# Nanobody mutations against a Comamonadaceae endoribonuclease L-PSP

The target is endoribonuclease L-PSP from Comamonadaceae.

Target sequence: MLKVHVPPDIFTPIGPYAQAIEASSVERLLFISGTMGLEPDGRLAGDFEAQATRVWSNIDATLKAAGMERTNLAKLTIWLANREDWRLGAEIRQRYLGDHKVAMSVVQAGLVDSSWLIEVDAIAVA

Starting nanobody (VHH), numbered sequentially along the chain: EVQLVESGGGVVQPGGSLRLSCAASGFTDSGSWLSWVRQAPGKGPEWVSYITGRLGITRYADSVKGRFTISRDNSKNTLYLQMNSLRPEDTALYYCAKPEDEFGVSESDLSSQGTLVTVSS

In silico complex, binder last:
């Protein structure tokens, strides 16, 4: 079970961001490695929008391989190469997550390949 | 200088409908997110809904989901809120805002006056 906590006396988020997600009665933990916008043949998807869209498709495929779905996601870490991509990155993430709230960090950082514009790791529970 | 001006408020009976508008001047950036915030008498601001700039992703507070619809017309620089099945608890001043991100709306992002919606029998 995933429970969203809404603490008093701190900011109130308006997106699918939760200050805390509590997981209880957990039988399985799935740790999803940093996921880049790589196509099935290993080529990098094109611009930021293409790479970000592919990242969520790749995470979704990983969830399905484990018999899970997006609503099993509890925690995300999102690294962006360029600060100017954060708004579009958030839109693409929200398109994938829908109403599902997760705990997350979004950070600007240099990625190990300069052509990678986004990388996401995740923790899912069932 | 960005200015946001709301209109469309009024007095309606429970179960009624209203459509709020927010005209924006001074910005043409279709990448901007736009939101509605309301403030009931004696309460703090409550976020209602937003629409994102590039993809038009919409989100709603649970209290209004299924009853309210946000939309935007970028050719008119106008944000809309269609409010259906109105309830007495929807009574509030409604403001439009241009938030920086998904983490919140500051008071400085709000329009200056708001538009009053009163739902009473």
């Amino acid at each position: 079970m995933l429970k969203v906590h809404v603490p008093p006396d701190i900011f109130t988020p308006i997106g699918p961001y939760a200050q805390a997600i509590e997981a209880s009665s957990v039988e399985r933990l799935l740790f999803i490695s940093g996921t880049m916008g790589l196509e099935p043949d290993g080529r990098l998807a094109g611009d930021f929008e293409a790479q970000a869209t592919r990242v969520w498709s790749n995470i979704d495929a990983t969830l399905k391989a484990a018999g899970m779905e997006r609503t099993n996601l509890a925690k995300l870490t999102i690294w962006l190469a360029n600060r100017e991509d954060w708004r579009l990155g958030a839109e693409i993430r929200q398109r994938y997550l829908g109403d599902h709230k997760v705990a997350m960090s979004v950070v600007q950082a240099g990625l190990v390949d300069s052509s990678w514009l986004i990388e996401v790791d995740a923790i899912a529970v069932a | 200088e960005v200015q946001l001006v709301e209109s469309g408020g009024g007095v309606v009976q429970p179960g009624g409908s209203l459509r709020l508008s927010c005209a924006a001047s001074g910005f043409t950036d279709s990448g901007s997110w736009l939101s509605w915030v309301r403030q009931a008498p004696g309460k703090g601001p409550e976020w209602v809904s937003y629409i994102t700039g590039r993809l038009g992703i919409t989100r709603y507070a649970d209290s209004v989901k299924g009853r309210f619809t946000i939309s935007r017309d970028n050719s008119k620089n106008t944000l809309y809120l269609q409010m259906n099945s109105l309830r007495p608890e929807d009574t509030a001043l409604y403001y439009c805002a241009k938030p920086e991100d998904e983490f919140g709306v500051s008071e400085s992002d709000l329009s200056s006056q708001g538009t009053l919606v009163t739902v009473s029998s």

All structures and changes in binding described here are computed predictions, not measurements.

## Leu55→Gly + Gly104→Thr

With Leu55→Gly + Gly104→Thr, predicted binding is much weaker than for the starting design. Binder Leu55 originally lies against target Glu91, Ile92 and Arg95 and makes a backbone hydrogen bond to Glu91, while binder Gly104 only grazes target Thr12 and Ile14. The mutant cannot be placed reliably on the target. Glycine at 55 may cost packing and loosen the loop, but the two mutations are not separated here.

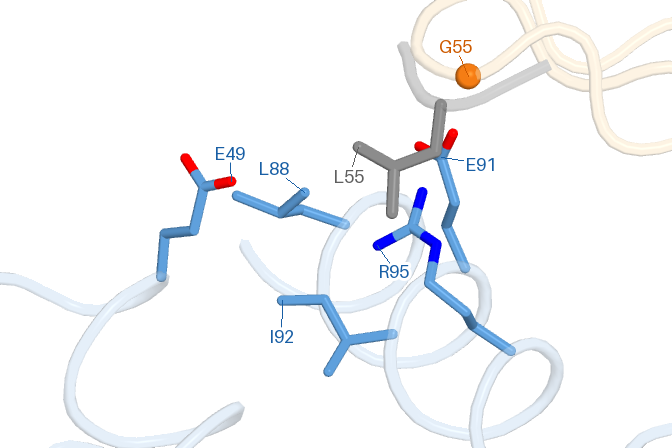
Leu55→Gly, with the old side chain in gray, the new residue in orange, and target Glu49, Leu88, Glu91, Ile92 and Arg95 in blue. Only one of the repeated predictions is pictured each time, with dashes for its possible hydrogen bonds; the description keeps to bonds found in a majority of the models.

## Trp33→Tyr + Leu55→Asp

The Trp33→Tyr + Leu55→Asp mutant is far less likely to bind than the starting design, by the model. Its position on the target is uncertain, so only the old contacts offer clues. Binder Trp33 covers target Ala90 and Glu91, and tyrosine would offer less surface. Aspartate at 55 would replace a hydrophobic contact with a negative charge near target Glu91. Either could contribute.

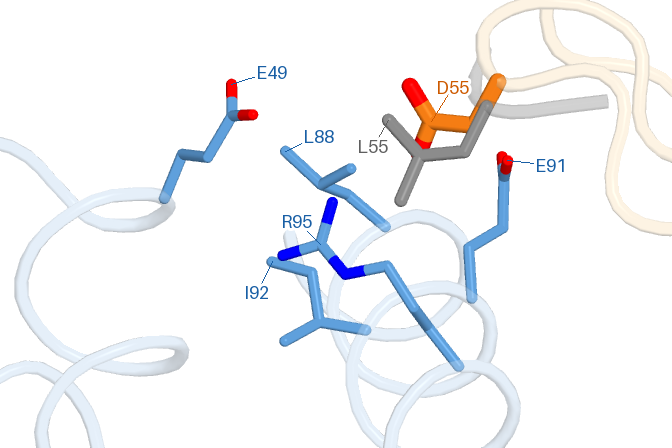
Leu55→Asp, laid onto the earlier design's pose, with target Glu91, Ile92 and Arg95.

## Glu100→Ser + Phe103→Leu

Glu100→Ser + Phe103→Leu greatly weakens predicted binding, and the starting design is kept. There, binder Glu100 makes a backbone hydrogen bond to target Arg87, and binder Phe103 rests against target Phe11 and Tyr17. Leucine may fit these aromatic neighbours less well than a flat ring does, although the mutant has no dependable pose in which to check this.

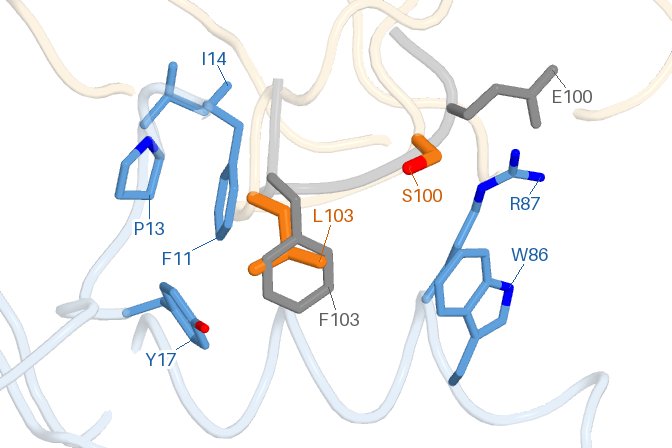
Glu100→Ser + Phe103→Leu, with target Phe11, Ile14, Tyr17, Trp86 and Arg87.

## Gly31→Ser + Gly104→Tyr

For Gly31→Ser + Gly104→Tyr, predicted binding is stronger, making this the best design so far. Binder Tyr104 packs against target Phe11, an aromatic contact that glycine cannot supply. Binder Ser31, like the glycine before it, only brushes target Arg87.

Elsewhere, binder Trp33 and Trp47 gain contact with target Trp86 and Gly15, respectively, and binder Pro45 gains a backbone hydrogen bond to target Thr12. Some contacts lapse, including the backbone bond from binder Glu102 to target Ile14. The new ring is a plausible contributor, but its effect is not isolated.

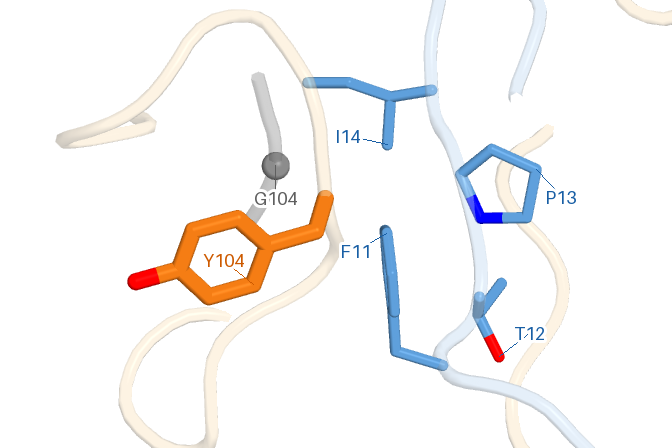
Gly104→Tyr, with the old binder laid onto the new pose, beside target Phe11, Thr12, Pro13 and Ile14.

## Ser32→Asp

Adding Ser32→Asp strengthens predicted binding, and the mutation is carried forward. Binder Ser32 has no persistent contact with the target, whereas Asp32 forms a salt bridge with Arg87 on a target helix. The gain probably comes from giving this positively charged side chain a complementary partner.

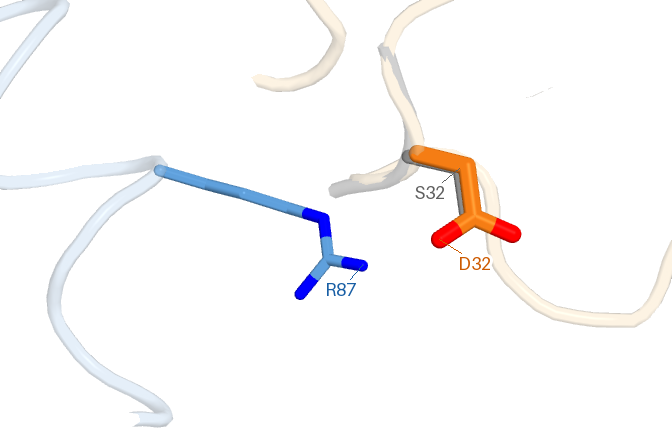
Ser32→Asp, with target Arg87.

## Thr28→Ile + Asp101→Asn

Thr28→Ile + Asp101→Asn makes the nanobody more likely to bind, by the model, and both mutations join the best design so far. Binder residue 28 makes no lasting target contact in either form, and residue 101 stays at the fringe of target Ile14 and Trp86. Asparagine removes a negative charge while keeping a similar shape, but the contacts do not explain the improvement.

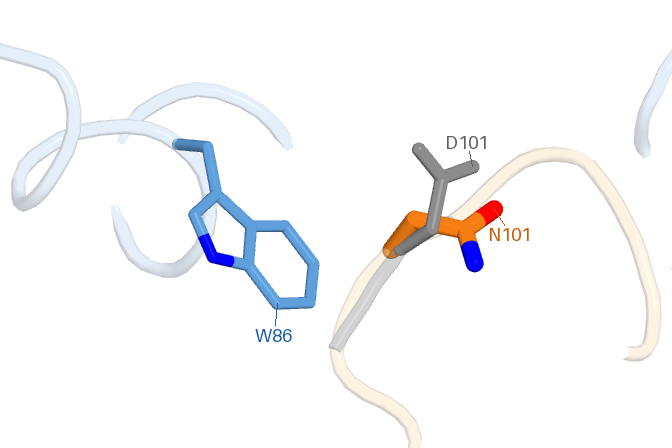
Asp101→Asn, with target Trp86.

## Tyr50→Gln + Glu100→Ile

With Tyr50→Gln + Glu100→Ile, predicted binding is much weaker than for the best design so far. Binder Tyr50 lies against target Ile14 and Pro16 and hydrogen-bonds to target Gln94, linking a loop and a helix. Glutamine keeps only a glancing contact with Ile14.

Binder Ile100 gains a backbone hydrogen bond to target Arg83, where glutamate merely skimmed target Trp86, while binder Val105 loses its hold on target Thr12. Loss of the bridging tyrosine is a likely cause, though the isoleucine may also matter.

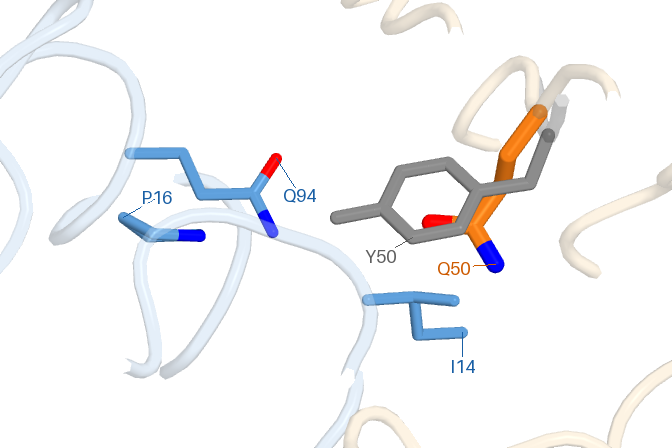
Tyr50→Gln, with target Ile14, Pro16 and Gln94.

## Gly53→Arg

Gly53→Arg weakens predicted binding and is not retained. Binder residue 53 is only marginally in contact with target Glu91, before and after. Despite the opposite charges, the arginine forms no salt bridge, so the added bulk appears to bring nothing in return.

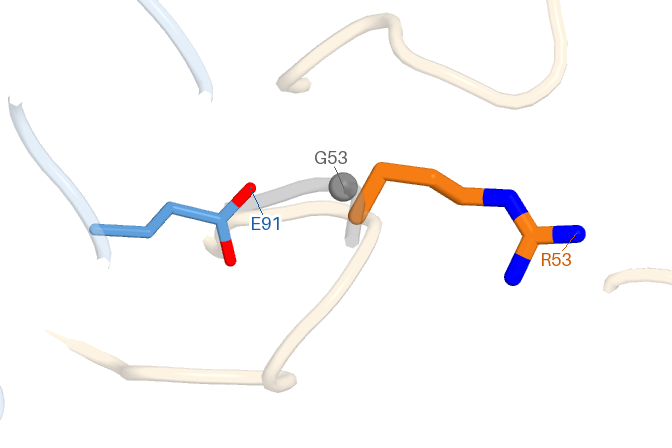
Gly53→Arg, with target Glu91.

## Gly53→Tyr

The Gly53→Tyr mutant is less likely to bind than the best design so far, by the model. Tyrosine also does no more than brush target Glu91. Since two very different large side chains both fare worse, the binder loop may need glycine's small size or backbone freedom, which the contacts alone cannot establish.

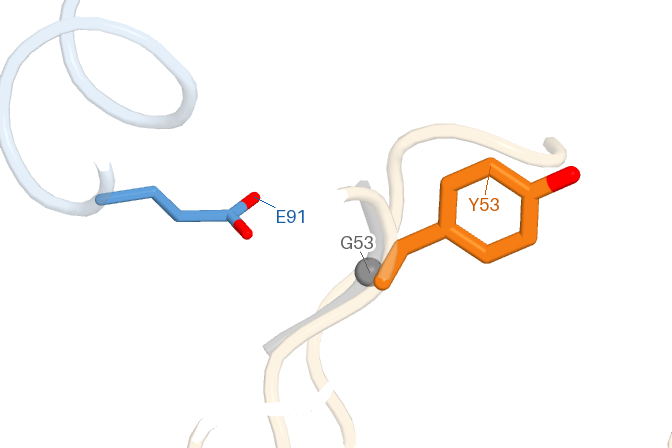
Gly53→Tyr, with target Glu91.

## Glu100→Lys + Phe103→Ile

Glu100→Lys + Phe103→Ile gives weaker predicted binding, and neither mutation is kept. In the best design so far, binder Phe103 reaches target Tyr17 and the target strand residues Met104 and Val106. Isoleucine keeps the backbone hydrogen bond with target Ile14 and touches target Phe11 and Tyr17, but no longer reaches the strand, perhaps because it is shorter.

Binder Lys100, like glutamate, hardly engages target Trp86. Binder Arg59 also loses contact with target Pro16, as does binder Val105 with target Thr12.

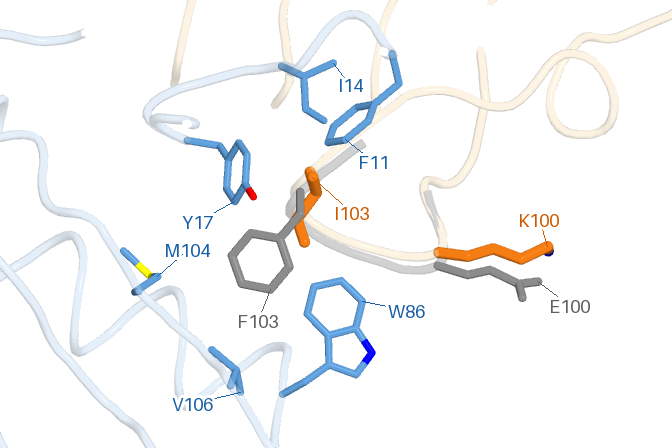
Glu100→Lys + Phe103→Ile, with target Phe11, Ile14, Tyr17, Trp86, Met104 and Val106.

## Arg59→Leu

After Arg59→Leu, predicted binding is weaker than for the best design so far. Binder Arg59 rests on target Pro16, hydrogen-bonds to target Gln94 and the backbone of target Gly98, and forms a salt bridge with target Asp99. Leucine packs against Pro16 and Gln94 but makes none of the polar interactions, suggesting that hydrophobic contact alone serves this site less well.

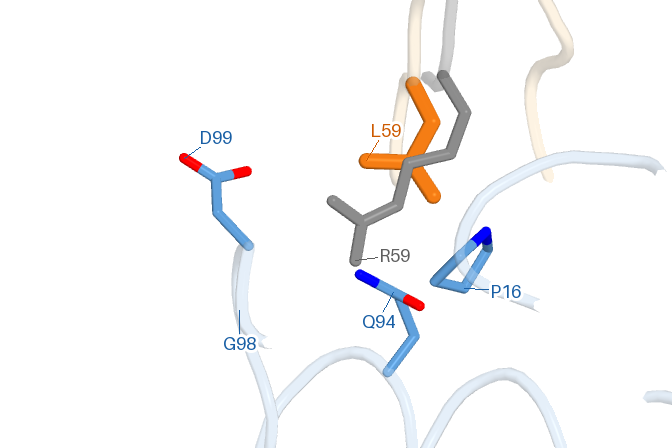
Arg59→Leu, with target Pro16, Gln94, Gly98 and Asp99.

## Tyr104→Trp + Val105→Leu

Tyr104→Trp + Val105→Leu leaves predicted binding about the same, so the best design so far stands. Tryptophan meets target Phe11 as tyrosine does. Binder Leu105 preserves valine's packing and backbone hydrogen bond with target Thr12 and also reaches target Ile14, while binder Glu102 gains contact with target Ala90. Together, the larger side chains bring no evident benefit.

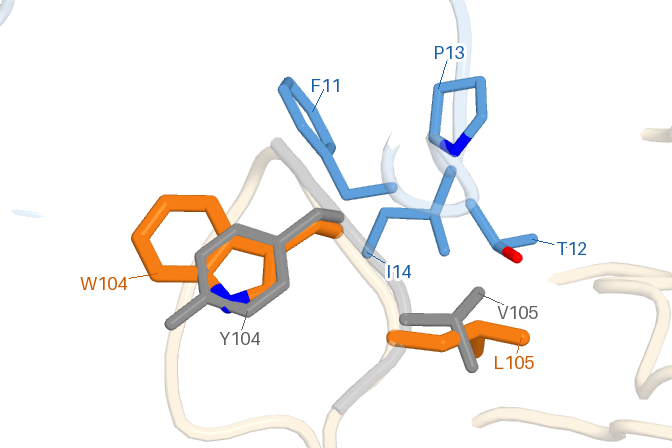
Tyr104→Trp + Val105→Leu, with target Phe11, Thr12, Pro13 and Ile14.

## Tyr104→Thr

The Tyr104→Thr mutant is about as likely to bind as the best design so far, by the model, and is not adopted. Threonine still contacts target Phe11, although binder Val105 loses its packing and backbone bond with target Thr12. An aromatic ring at 104 therefore seems unnecessary. This also points to position 55 as the problem in Leu55→Gly + Gly104→Thr, though that mutant has a different background.

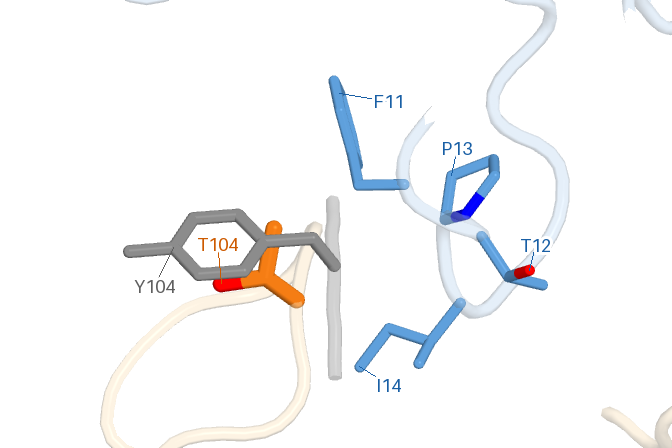
Tyr104→Thr, with target Phe11, Thr12, Pro13 and Ile14.

## Ile57→Thr + Phe103→Leu

With Ile57→Thr + Phe103→Leu, predicted binding is far weaker, and both mutations are dropped. Binder Leu103 keeps the backbone bond with target Ile14 and contact with target Tyr17, but loses target Met104 and Val106. Binder Thr57 gives up isoleucine's packing against target Glu91 and only grazes target Gln94.

Binder Trp33 also loses its hydrogen bond to target Glu91, and binder Arg59 trades its bonds to target Gln94 and Gly98 for one to the Gln94 backbone. The cost may thus be spread across the interface.

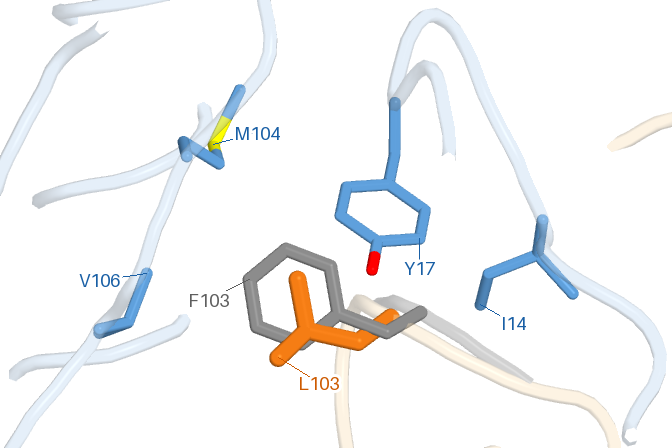
Phe103→Leu, with target Ile14, Tyr17, Met104 and Val106.

## Gly56→Ala + Arg59→Leu

Gly56→Ala + Arg59→Leu weakens predicted binding relative to the best design so far. Binder Leu59 again touches target Pro16 and Gln94 without arginine's polar bonds. Binder Ala56, like glycine, scarcely meets target Glu91, and binder Ile57 gains contact with target Arg95. The result resembles Arg59→Leu alone, suggesting that alanine does little to compensate.

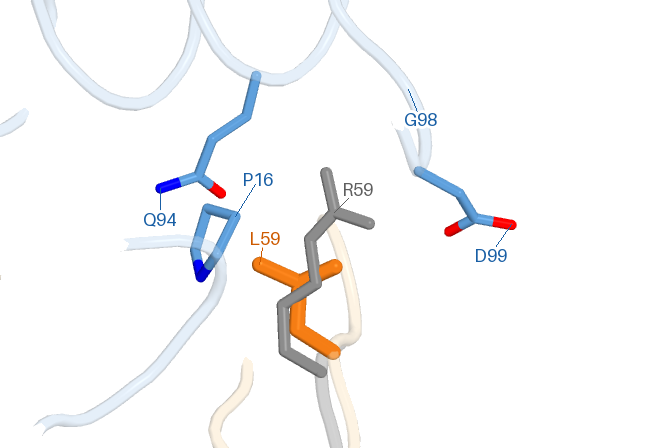
Arg59→Leu in the double mutant, with target Pro16, Gln94, Gly98 and Asp99.

## Arg59→His

With Arg59→His, predicted binding is essentially unchanged, and arginine is retained. Histidine keeps the contact with target Pro16 and the hydrogen bond to target Gln94. The links to target Gly98 and Asp99 disappear, as do those between binder Val105 and target Thr12. Because histidine is tolerated and leucine is not, hydrogen bonding to Gln94 may matter more than the salt bridge.

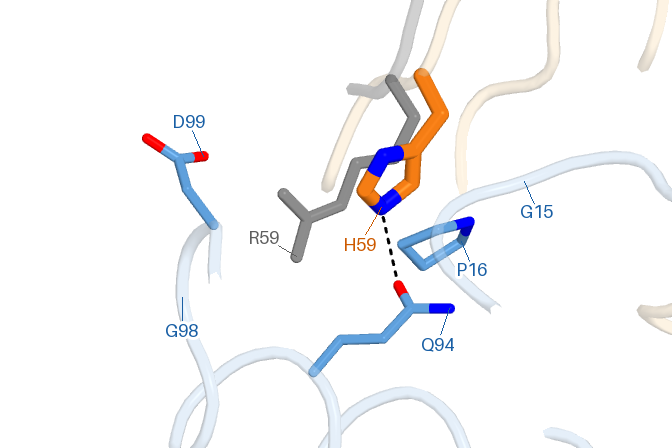
Arg59→His, with target Gly15, Pro16, Gln94, Gly98 and Asp99.

## Thr28→Ile + Gly31→Ser + Ser32→Asp + Asp101→Asn + Gly104→Tyr

The best design overall combines these mutations. Its predicted binding is much stronger than that of the starting nanobody, and its interface is modelled with confidence.

Final sequence: EVQLVESGGGVVQPGGSLRLSCAASGFIDSSDWLSWVRQAPGKGPEWVSYITGRLGITRYADSVKGRFTISRDNSKNTLYLQMNSLRPEDTALYYCAKPENEFYVSESDLSSQGTLVTVSS

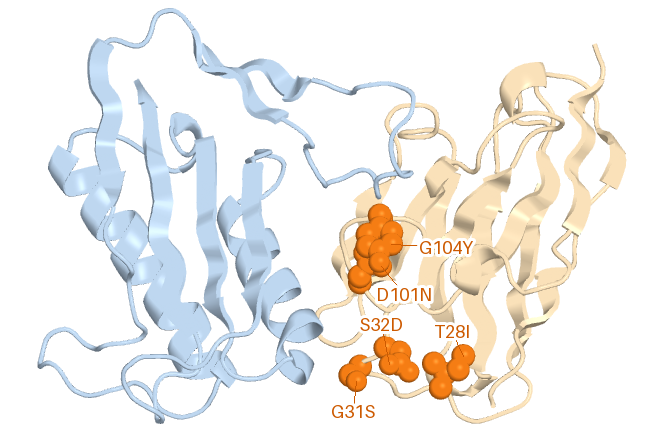
The final complex, with the target in pale blue, the binder in pale orange and the side chains that differ from the start as orange spheres.

The predictions favor a binder that spans the target loop from Phe11 to Tyr17 and the target helix from Trp86 to Arg95. Aromatic binder residues carry much of this interface: Trp33 on the helix, Trp47 on the loop, Tyr50 between them, and Phe103 reaching target Tyr17, Met104 and Val106. Binder Leu55 and Ile57 add aliphatic packing along the helix. Every mutant that shrinks or reshapes residue 33, 50, 55, 57 or 103 fares worse, although each carries a second mutation.

Among polar contacts, the predictions favor an acidic side chain at binder position 32, facing target Arg87, and arginine or histidine at 59 to hydrogen-bond with target Gln94. Binder Arg54 and Glu102 form salt bridges with target Glu49 and Arg93, respectively, but their importance is untested. Binder position 104 appears to need only a side chain that reaches target Phe11, with no gain from extra bulk at 104 and 105. The predictions argue against large residues in place of Gly53, a purely hydrophobic side chain at 59 and, less directly, replacing the ring of Phe103 with an aliphatic group.